# Mutating a minibinder against the toxin RelE

The target is the addiction module toxin RelE from the Microgenomates group.

Target sequence: MYYVAASGHIPVADFLNAAGPKIKSKALRILMHVEEYGLHAVISHIKKLSGTPIWEIRILGTDSVRILFITEIDKHVLLLHAFYKKTQKTPAKDIAVALNRLDEYRGRT

Starting binder: MEPFKGLTEEQKEILIEALKAFKRSGYNSEQYAIAFFYIQVIKHPEVFKDVSDERIEEIAKSVYKEYLQ

Here is the predicted structure of the unmutated complex.
């Protein structure tokens, strides 16, 4: 499941469309495994960002694509932010984007 | 305060609230202090349009060093 901004933009989908068909195909394949089989099917590709509810999944291949997401109560994932990771640590700016979107999402009721 | 030197009063007030929120979070790392400050920039883009990302990180690092253990 994608985070959808109030504007109707879908940031992760827009990122994958811009990244090109090879990266998009690899990302969609991994995300489909998560949706169908749960996080255990991709355990070697994910990590939890310490002290947050946010997970990071790596899309193996070129360009070091990462997607930040949370799990929902009913076993769905919410895809918050995609980016190219240039360093070992997830940059504070990318963490801030994901946290802000999560806060905005949870404030919808 | 020296970490906030050169900022407007509005900018200082918003970043002081980010500091308070970070202290309440229970997180204790420089990276998350920086992330909490960036959240305020994301929420208030017109207020911080004159402040570089490098300056935001510099302020957050200085505040983390001075006020956080």
């Amino acid at each position: 499941m994608y985070y959808v901004a109030a504007s109707g933009h879908i940031p992760v989908a827009d990122f994958l469309n811009a990244a090109g068909p090879k990266i998009k195909s690899k990302a969609l394949r991994i995300l489909m495994h998560v949706e169908e089989y749960g996080l255990h099917a991709v355990i070697s590709h994910i990590k939890k960002l310490s002290g947050t509810p946010i997970w990071e999944i790596r899309i193996l291949g070129t360009d070091s694509v990462r997607i930040l997401f949370i799990t929902e109560i009913d076993k769905h994932v919410l895809l918050l932010h995609a980016f190219y990771k240039k360093t070992q640590k997830t940059p504070a700016k990318d963490i801030a984007v994901a946290l802000n979107r999560l806060d905005e999402y949870r404030g919808r009721t | 305060m020296e970490p906030f030197k050169g900022l407007t009063e509005e900018q200082k007030e918003i970043l002081i609230e980010a500091l308070k929120a970070f202290k309440r979070s229970g997180y204790n790392s420089e990276q998350y202090a920086i992330a909490f400050f960036y959240i305020q920039v994301i929420k208030h883009p017109e207020v911080f349009k004159d402040v570089s990302d490098e300056r935001i990180e510099e302020i957050a690092k200085s505040v983390y060093k001075e006020y956080l253990q």

Every structure and binding effect described here is a computational prediction, not a measurement.

## Trial 1: Lys43 to Arg

Lys43, on the binder's second helix, packs against the target's Asn100 and forms a salt bridge with its Asp103. Mutating it to Arg yields a binder predicted to grip the target more firmly than the starting design.

Arg keeps the salt bridge and adds a hydrogen bond to Asn100, probably because its broad guanidinium group can serve both partners at once. Binder residues Gln31 and Ile39 also pick up packing on the target's Lys89 and Asn100, respectively. This variant becomes the incumbent, the design to beat.

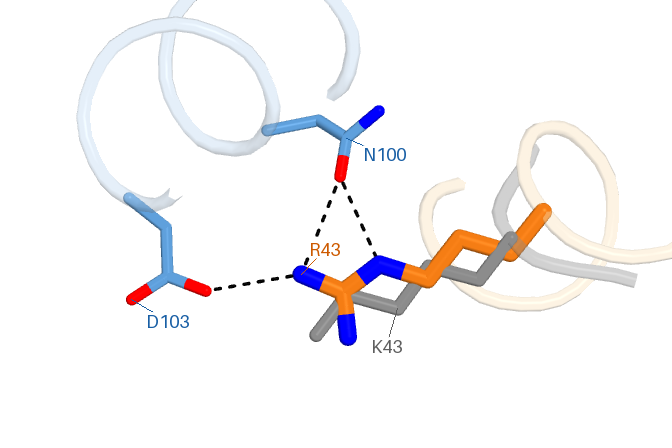
Lys43 to Arg, with the old side chain in gray, the new one in orange, and target residues Asn100 and Asp103 in blue. Dashes in these pictures mark polar contacts in a single prediction; the description keeps to bonds found in a majority of the models.

## Trial 2: Ile42 to Gln

The binder's Ile42, also on helix 2, rests on Ala96 and Val97 of the target helix. The prediction flags Gln here as a loss of affinity against the incumbent.

Gln keeps that packing and even hydrogen-bonds to the target's Asn100 and the backbone of Lys93 and Val97. Those bonds may not repay the cost of stripping water from an amide beside a nonpolar patch. Ile stays.

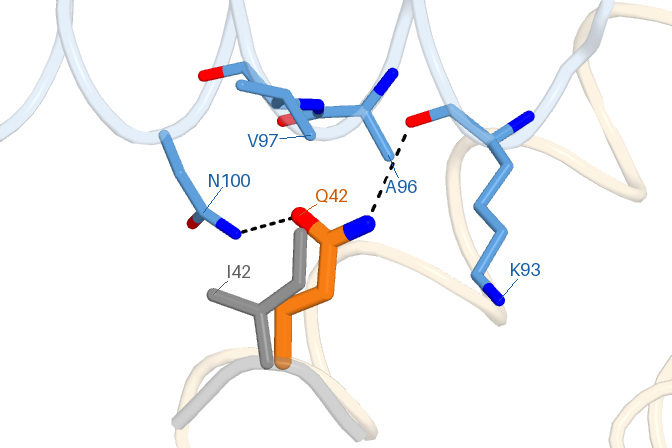
Ile42 to Gln, with target residues Lys93, Ala96, Val97 and Asn100.

## Trial 3: Gln31 to Leu

Near the start of binder helix 2, Gln31 packs on the target's Lys89, Ala92 and Ile95 and hydrogen-bonds to the backbone of Thr90. Predicted binding by the Leu variant surpasses that of the incumbent.

Leu gives up the hydrogen bond and Lys89 but keeps Ala92 and Ile95, while the binder's Phe36 gains contact with target Leu99. A hydrocarbon side chain probably suits these nonpolar neighbors better than an amide does. Leu31 joins Arg43 in the incumbent.

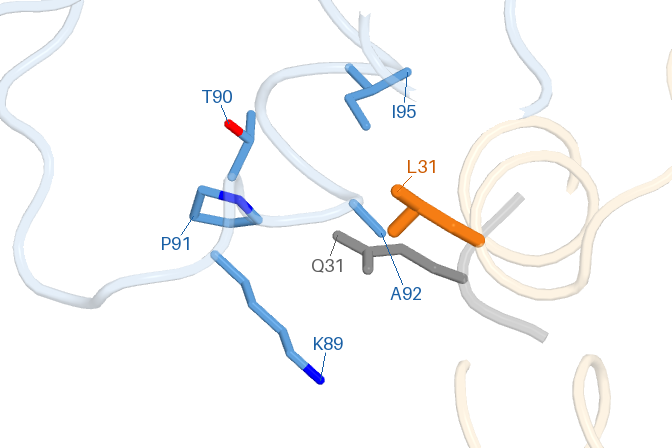
Gln31 to Leu, with target residues Lys89, Thr90, Pro91, Ala92 and Ile95.

## Trial 4: Ile42 to Phe

The binder's Ile42, which sits on target Ala96 and Val97, now becomes aromatic. The modelled interface is about as good as the incumbent's.

Phe covers the same patch and also reaches the target's Lys93. Taken with the Gln result, this suggests that nonpolar character matters more here than exact shape. Ile is retained.

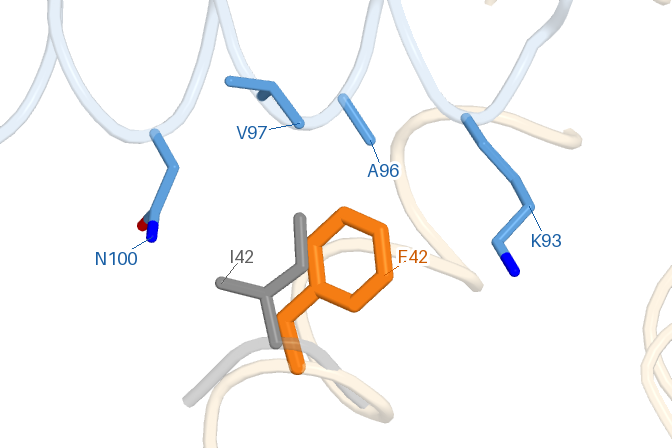
Ile42 to Phe, with target residues Lys93, Ala96, Val97 and Asn100.

## Trial 5: Asp53 to Tyr

Asp53, on the binder's third helix, packs against the target's Lys93 and forms a salt bridge with it. After mutation to Tyr, the binder is expected to bind far more loosely than the incumbent.

Tyr still touches Lys93 but cannot balance its positive charge, so the lost salt bridge is the likely cause. Asp stays.

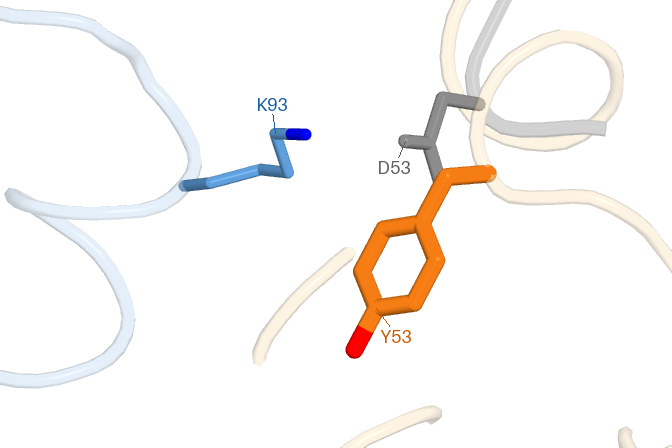
Asp53 to Tyr, with target residue Lys93.

## Trial 6: Tyr38 to Asp

Tyr38, in the middle of binder helix 2, lies against the target's Ala92 and Lys93. The computed affinity of the Asp variant comes out far behind the incumbent's.

The variant cannot be placed reliably on the target, so any explanation is tentative. An acid near Lys93 may sound attractive, but Asp removes a broad packing surface and is a poor helix former. The mutation is dropped.

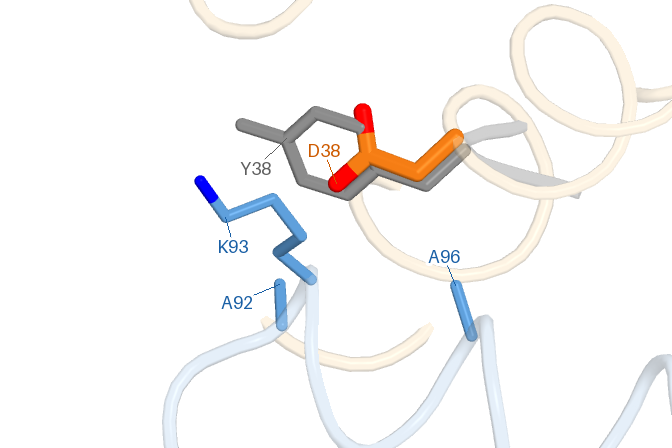
Tyr38 to Asp, with target residues Ala92, Lys93 and Ala96.

## Trial 7: Ala35 to Tyr

Ala35 on binder helix 2 sits against the target's Ile95 and Ala96. Mutating it to Tyr yields a binder predicted to hold the target less firmly than the incumbent.

The ring touches the target's Thr52, Ala92, Ile95 and Leu99, and binder residues Tyr32 and Tyr38 gain contacts too. However, the binder's Tyr27 loses its hold on the target loop from Gly51 to Pro53. Extra bulk seems to shift the binder in its site, and Ala is kept.

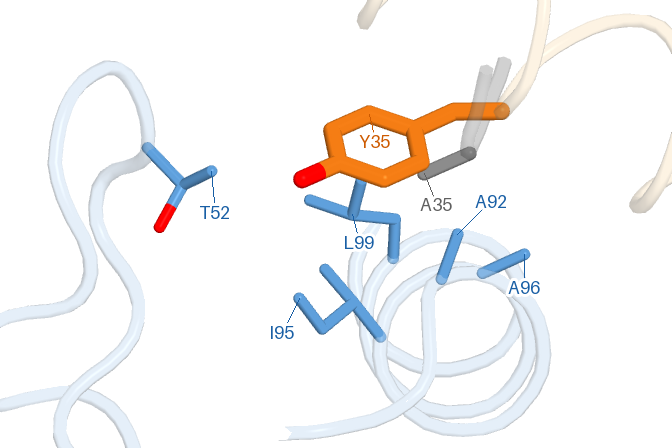
Ala35 to Tyr, with target residues Thr52, Ala92, Ile95, Ala96 and Leu99.

## Trial 8: Tyr32 to Trp

Tyr32, on binder helix 2, spans Thr52 and Pro53 in the target loop and Leu99 in the target helix. Trp here is flagged for a predicted drop in affinity relative to the incumbent.

It keeps Thr52 and Leu99 but trades Pro53 for Ile95, and the binder's Phe36 comes off Leu99. The larger ring probably fits less neatly between loop and helix. Tyr stays.

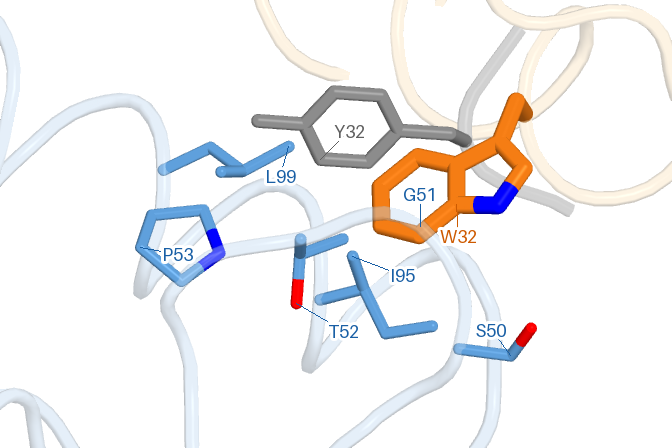
Tyr32 to Trp, with target residues Ser50, Gly51, Thr52, Pro53, Ile95 and Leu99.

## Trial 9: Arg43 to Phe

The binder's Arg43 packs on and hydrogen-bonds to target Asn100, and pairs with Asp103. Predicted binding by the Phe variant trails the incumbent's by a wide margin.

No dependable bound arrangement emerges. Phe offers neither a charge nor a side-chain hydrogen bond donor, which likely makes it a poor partner for this polar spot. Arg remains.

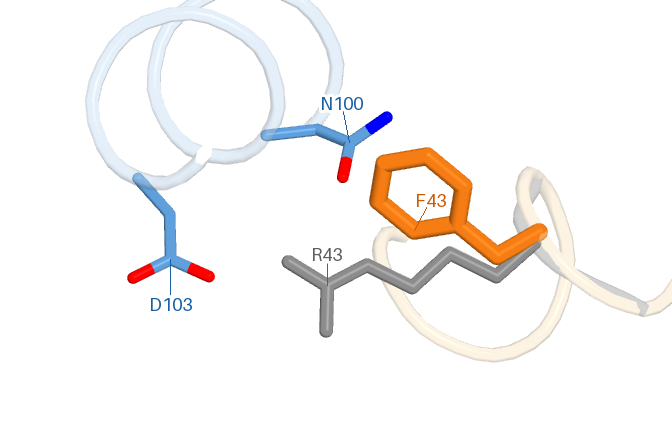
Arg43 to Phe, laid onto the earlier design's pose, with target residues Asn100 and Asp103.

## Trial 10: Arg43 to Ser

This time a small polar residue replaces the binder's Arg43, the partner of target Asn100 and Asp103. The modelled interface is much worse than the incumbent's.

Again the binding geometry is uncertain. Polarity alone appears insufficient, presumably because Ser is short and uncharged. It is not adopted.

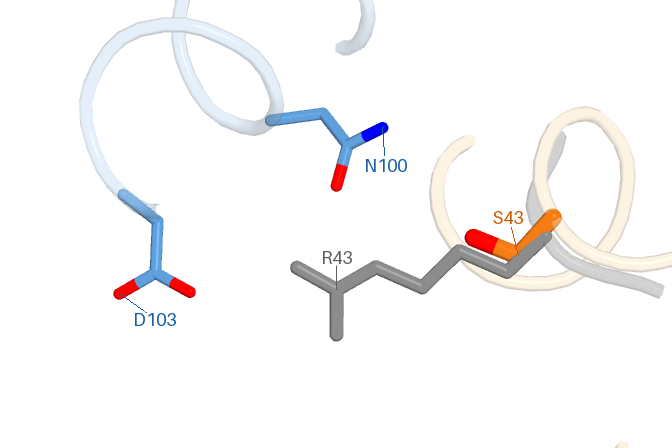
Arg43 to Ser, with target residues Asn100 and Asp103.

## Trial 11: Arg43 to Glu

Glu reverses the charge that the binder's Arg43 presents to target Asn100 and Asp103. After this mutation, the binder is expected to bind much more weakly than the incumbent.

This variant has no trustworthy placement either, and Glu would probably repel Asp103. Of the residues tried here, only Lys and Arg fare well, which points to a need for positive charge. Arg stays.

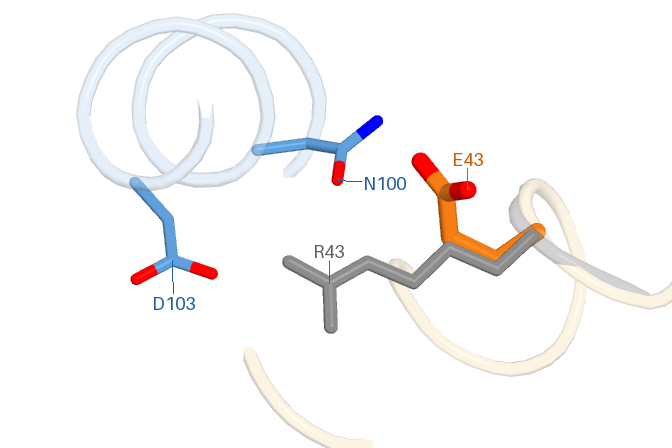
Arg43 to Glu, laid onto the earlier design's pose, with target residues Asn100 and Asp103.

## Trial 12: Ile39 to Lys

Ile39, one helical turn before Arg43 in the binder, packs on the target's Ala96, Leu99 and Asn100. The predicted affinity of the Lys variant comes out ahead of the incumbent's.

Lys lets go of Ala96 but still lies along Leu99 and Asn100, and it forms its own salt bridge with Asp103. The binder's Ile42 also gains contact with Asn100. Lys likely works because its hydrocarbon stem supplies packing while its tip reaches the acid. Lys39 is carried forward with Leu31 and Arg43.

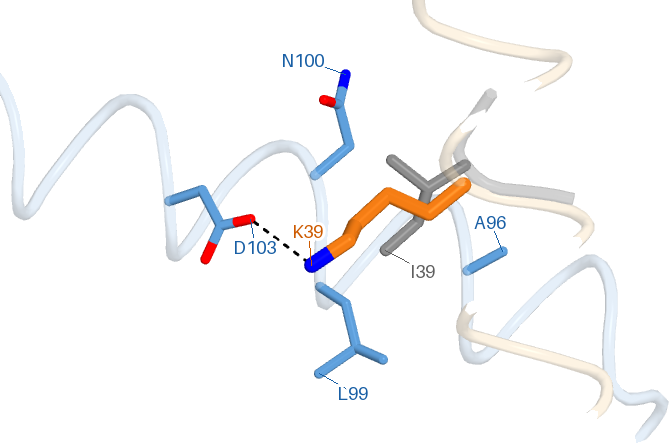
Ile39 to Lys, with target residues Ala96, Leu99, Asn100 and Asp103.

## Trial 13: Tyr32 to Leu

The binder's Tyr32 touches target Thr52, Pro53 and Leu99. Swapping it for Leu yields a binder whose predicted grip is far weaker than the incumbent's.

Leu reaches only Thr52, and the binder's Ser29 loses both its packing on target Gly51 and its hydrogen bond to that residue's backbone. Leu is nonpolar but apparently too short to span loop and helix. Tyr is kept.

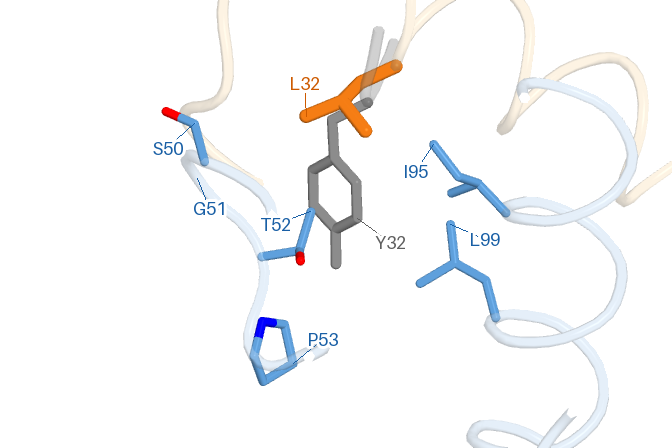
Tyr32 to Leu, with target residues Ser50, Gly51, Thr52, Pro53, Ile95 and Leu99.

## Trial 14: Tyr27 to Gly

Tyr27, in the binder loop before helix 2, covers the target's Gly51, Thr52 and Pro53. The prediction flags Gly as costing affinity compared with the incumbent.

Gly only grazes Gly51, and the binder's Ser29 loses its hydrogen bond to that residue's backbone. Losing the ring, and perhaps making the binder loop more flexible, would account for this. Tyr stays.

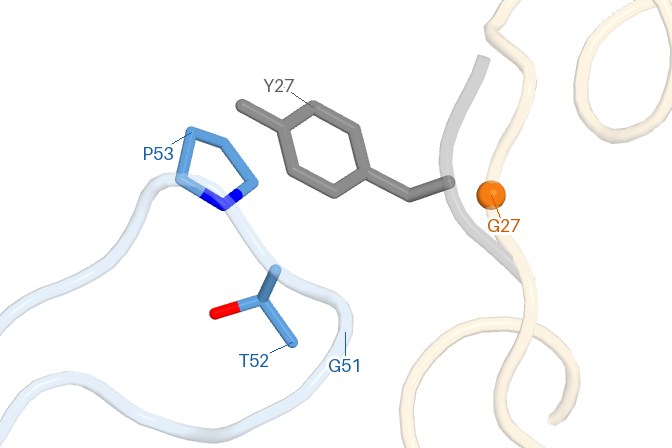
Tyr27 to Gly, with target residues Gly51, Thr52 and Pro53.

## Trial 15: Tyr32 to Gln

A flexible amide replaces the binder's Tyr32 and its ring against target Thr52, Pro53 and Leu99. Computed binding by this variant falls far short of the incumbent's.

Where it would sit on the target is unclear. Since Trp costs less than either Leu or Gln, the position seems to want an aromatic ring, preferably of Tyr's size. Gln is dropped.

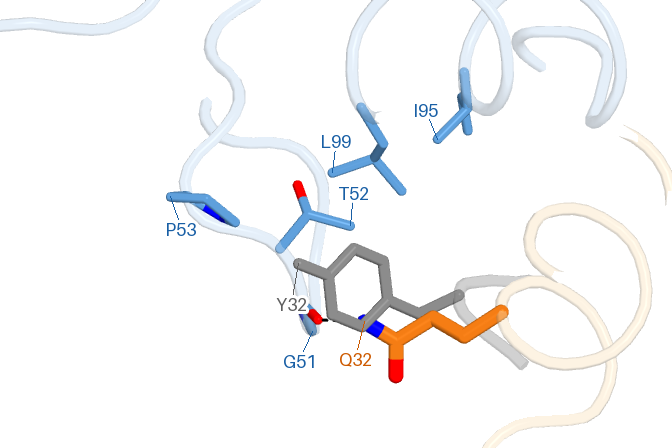
Tyr32 to Gln, with target residues Gly51, Thr52, Pro53, Ile95 and Leu99.

## Trial 16: Ala35 to Val

The binder's Ala35, against target Ile95 and Ala96, gets a modest increase in size. The modelled interface is considerably worse than the incumbent's.

Val adds contact with target Ala92, and the binder's Lys39 picks up Ala96. But the binder's Tyr27 loses target Thr52 and Pro53, and Ser29 loses its hydrogen bond to Gly51. As with Tyr, added bulk seems to disturb the hold on the target loop. The contacts do not explain why the smaller Val costs more, though its branching close to the backbone may suit the helix poorly. Ala stays.

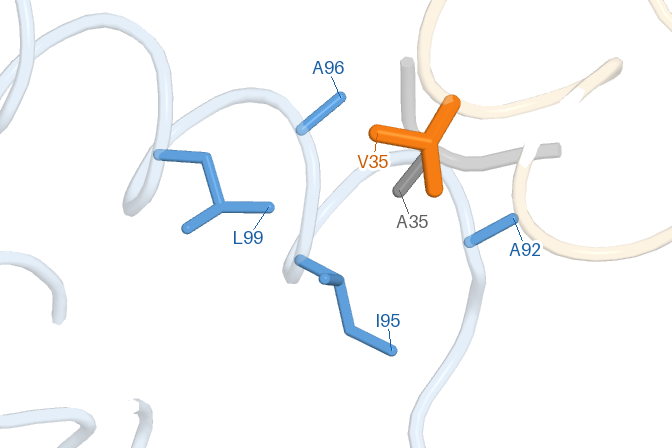
Ala35 to Val, with target residues Ala92, Ile95, Ala96 and Leu99.

## Trial 17: Tyr38 to Phe

This mutation removes only the hydroxyl from the binder's Tyr38, which packs on target Ala92 and Lys93. Afterward, the binder is expected to bind about as well as the incumbent.

Phe keeps the same partners, with some reshuffling nearby. The binder's Lys39 gains target Ala96 and a backbone hydrogen bond to Asn100, while its Ala35 loses Ala96 and its Ile42 loses Asn100. Given the Asp result, the ring appears to matter and the hydroxyl does not. Tyr is retained.

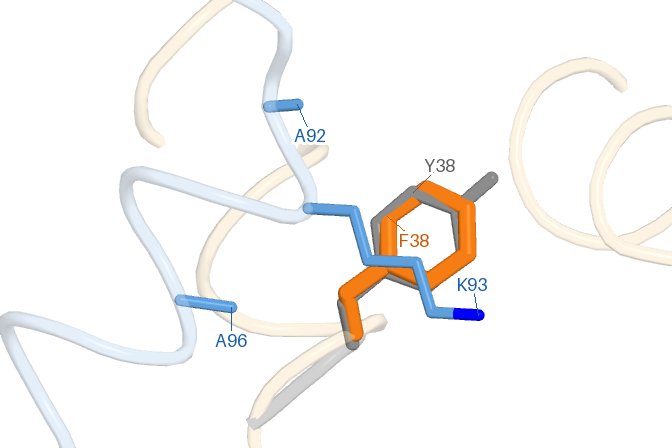
Tyr38 to Phe, with target residues Ala92, Lys93 and Ala96.

## Trial 18: Ile34 to Phe

Ile34 on binder helix 2 packs on the target's Ala92. The predicted affinity of the Phe variant ends up far behind the incumbent's.

No reliable complex emerges to show why. The ring may be too large for this spot, but one substitution cannot establish that. Ile stays.

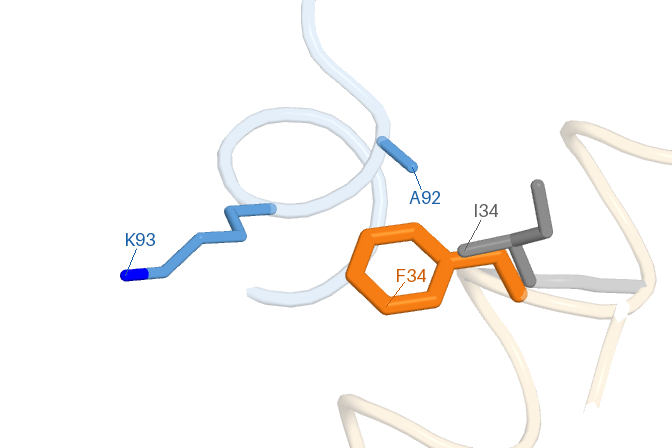
Ile34 to Phe, laid onto the earlier design's pose, with target residues Ala92 and Lys93.

## The final design and what this target wants

The best design is the one from trial 12, carrying Gln31 to Leu, Ile39 to Lys and Lys43 to Arg. It is predicted to bind far better than the starting design, and its interface is modelled with confidence.

Final binder: MEPFKGLTEEQKEILIEALKAFKRSGYNSELYAIAFFYKQVIRHPEVFKDVSDERIEEIAKSVYKEYLQ

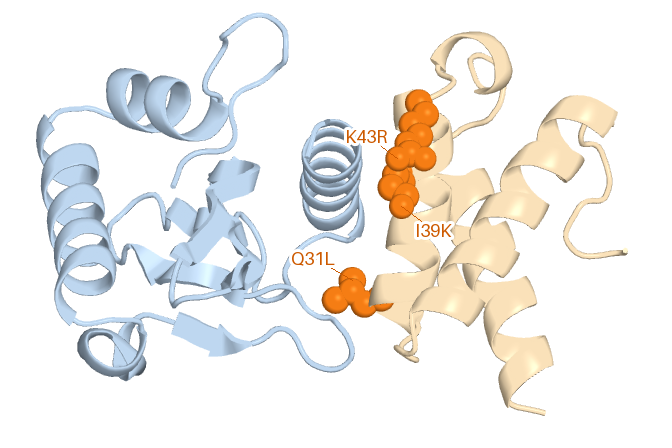
The whole final complex, with the target in pale blue, the binder in pale orange, and the side chains that differ from the start as orange spheres.

The predictions favor a binder helix laid along the target helix from Ala92 to Asp103, with a nonpolar core. That means Leu at binder position 31, Ile at 34, a small Ala at 35, Tyr or Phe at 38, and Ile or Phe at 42.

Around that core, they favor complementary charges: Lys39 and Arg43 of the binder facing target Asp103 and Asn100, and binder Asp53 facing target Lys93. At the target's Gly51 to Pro53 loop, they favor keeping the binder's Tyr27 and Tyr32, with Ser29 hydrogen-bonded to the Gly51 backbone.

They disfavor extra bulk at binder positions 34 and 35, an amide at 31 or 42, removing the ring at 27, 32 or 38, enlarging it at 32, and losing the charge at 43 or 53. More contacts are no guarantee of better predicted binding, especially when they come at the expense of the hold on the target loop.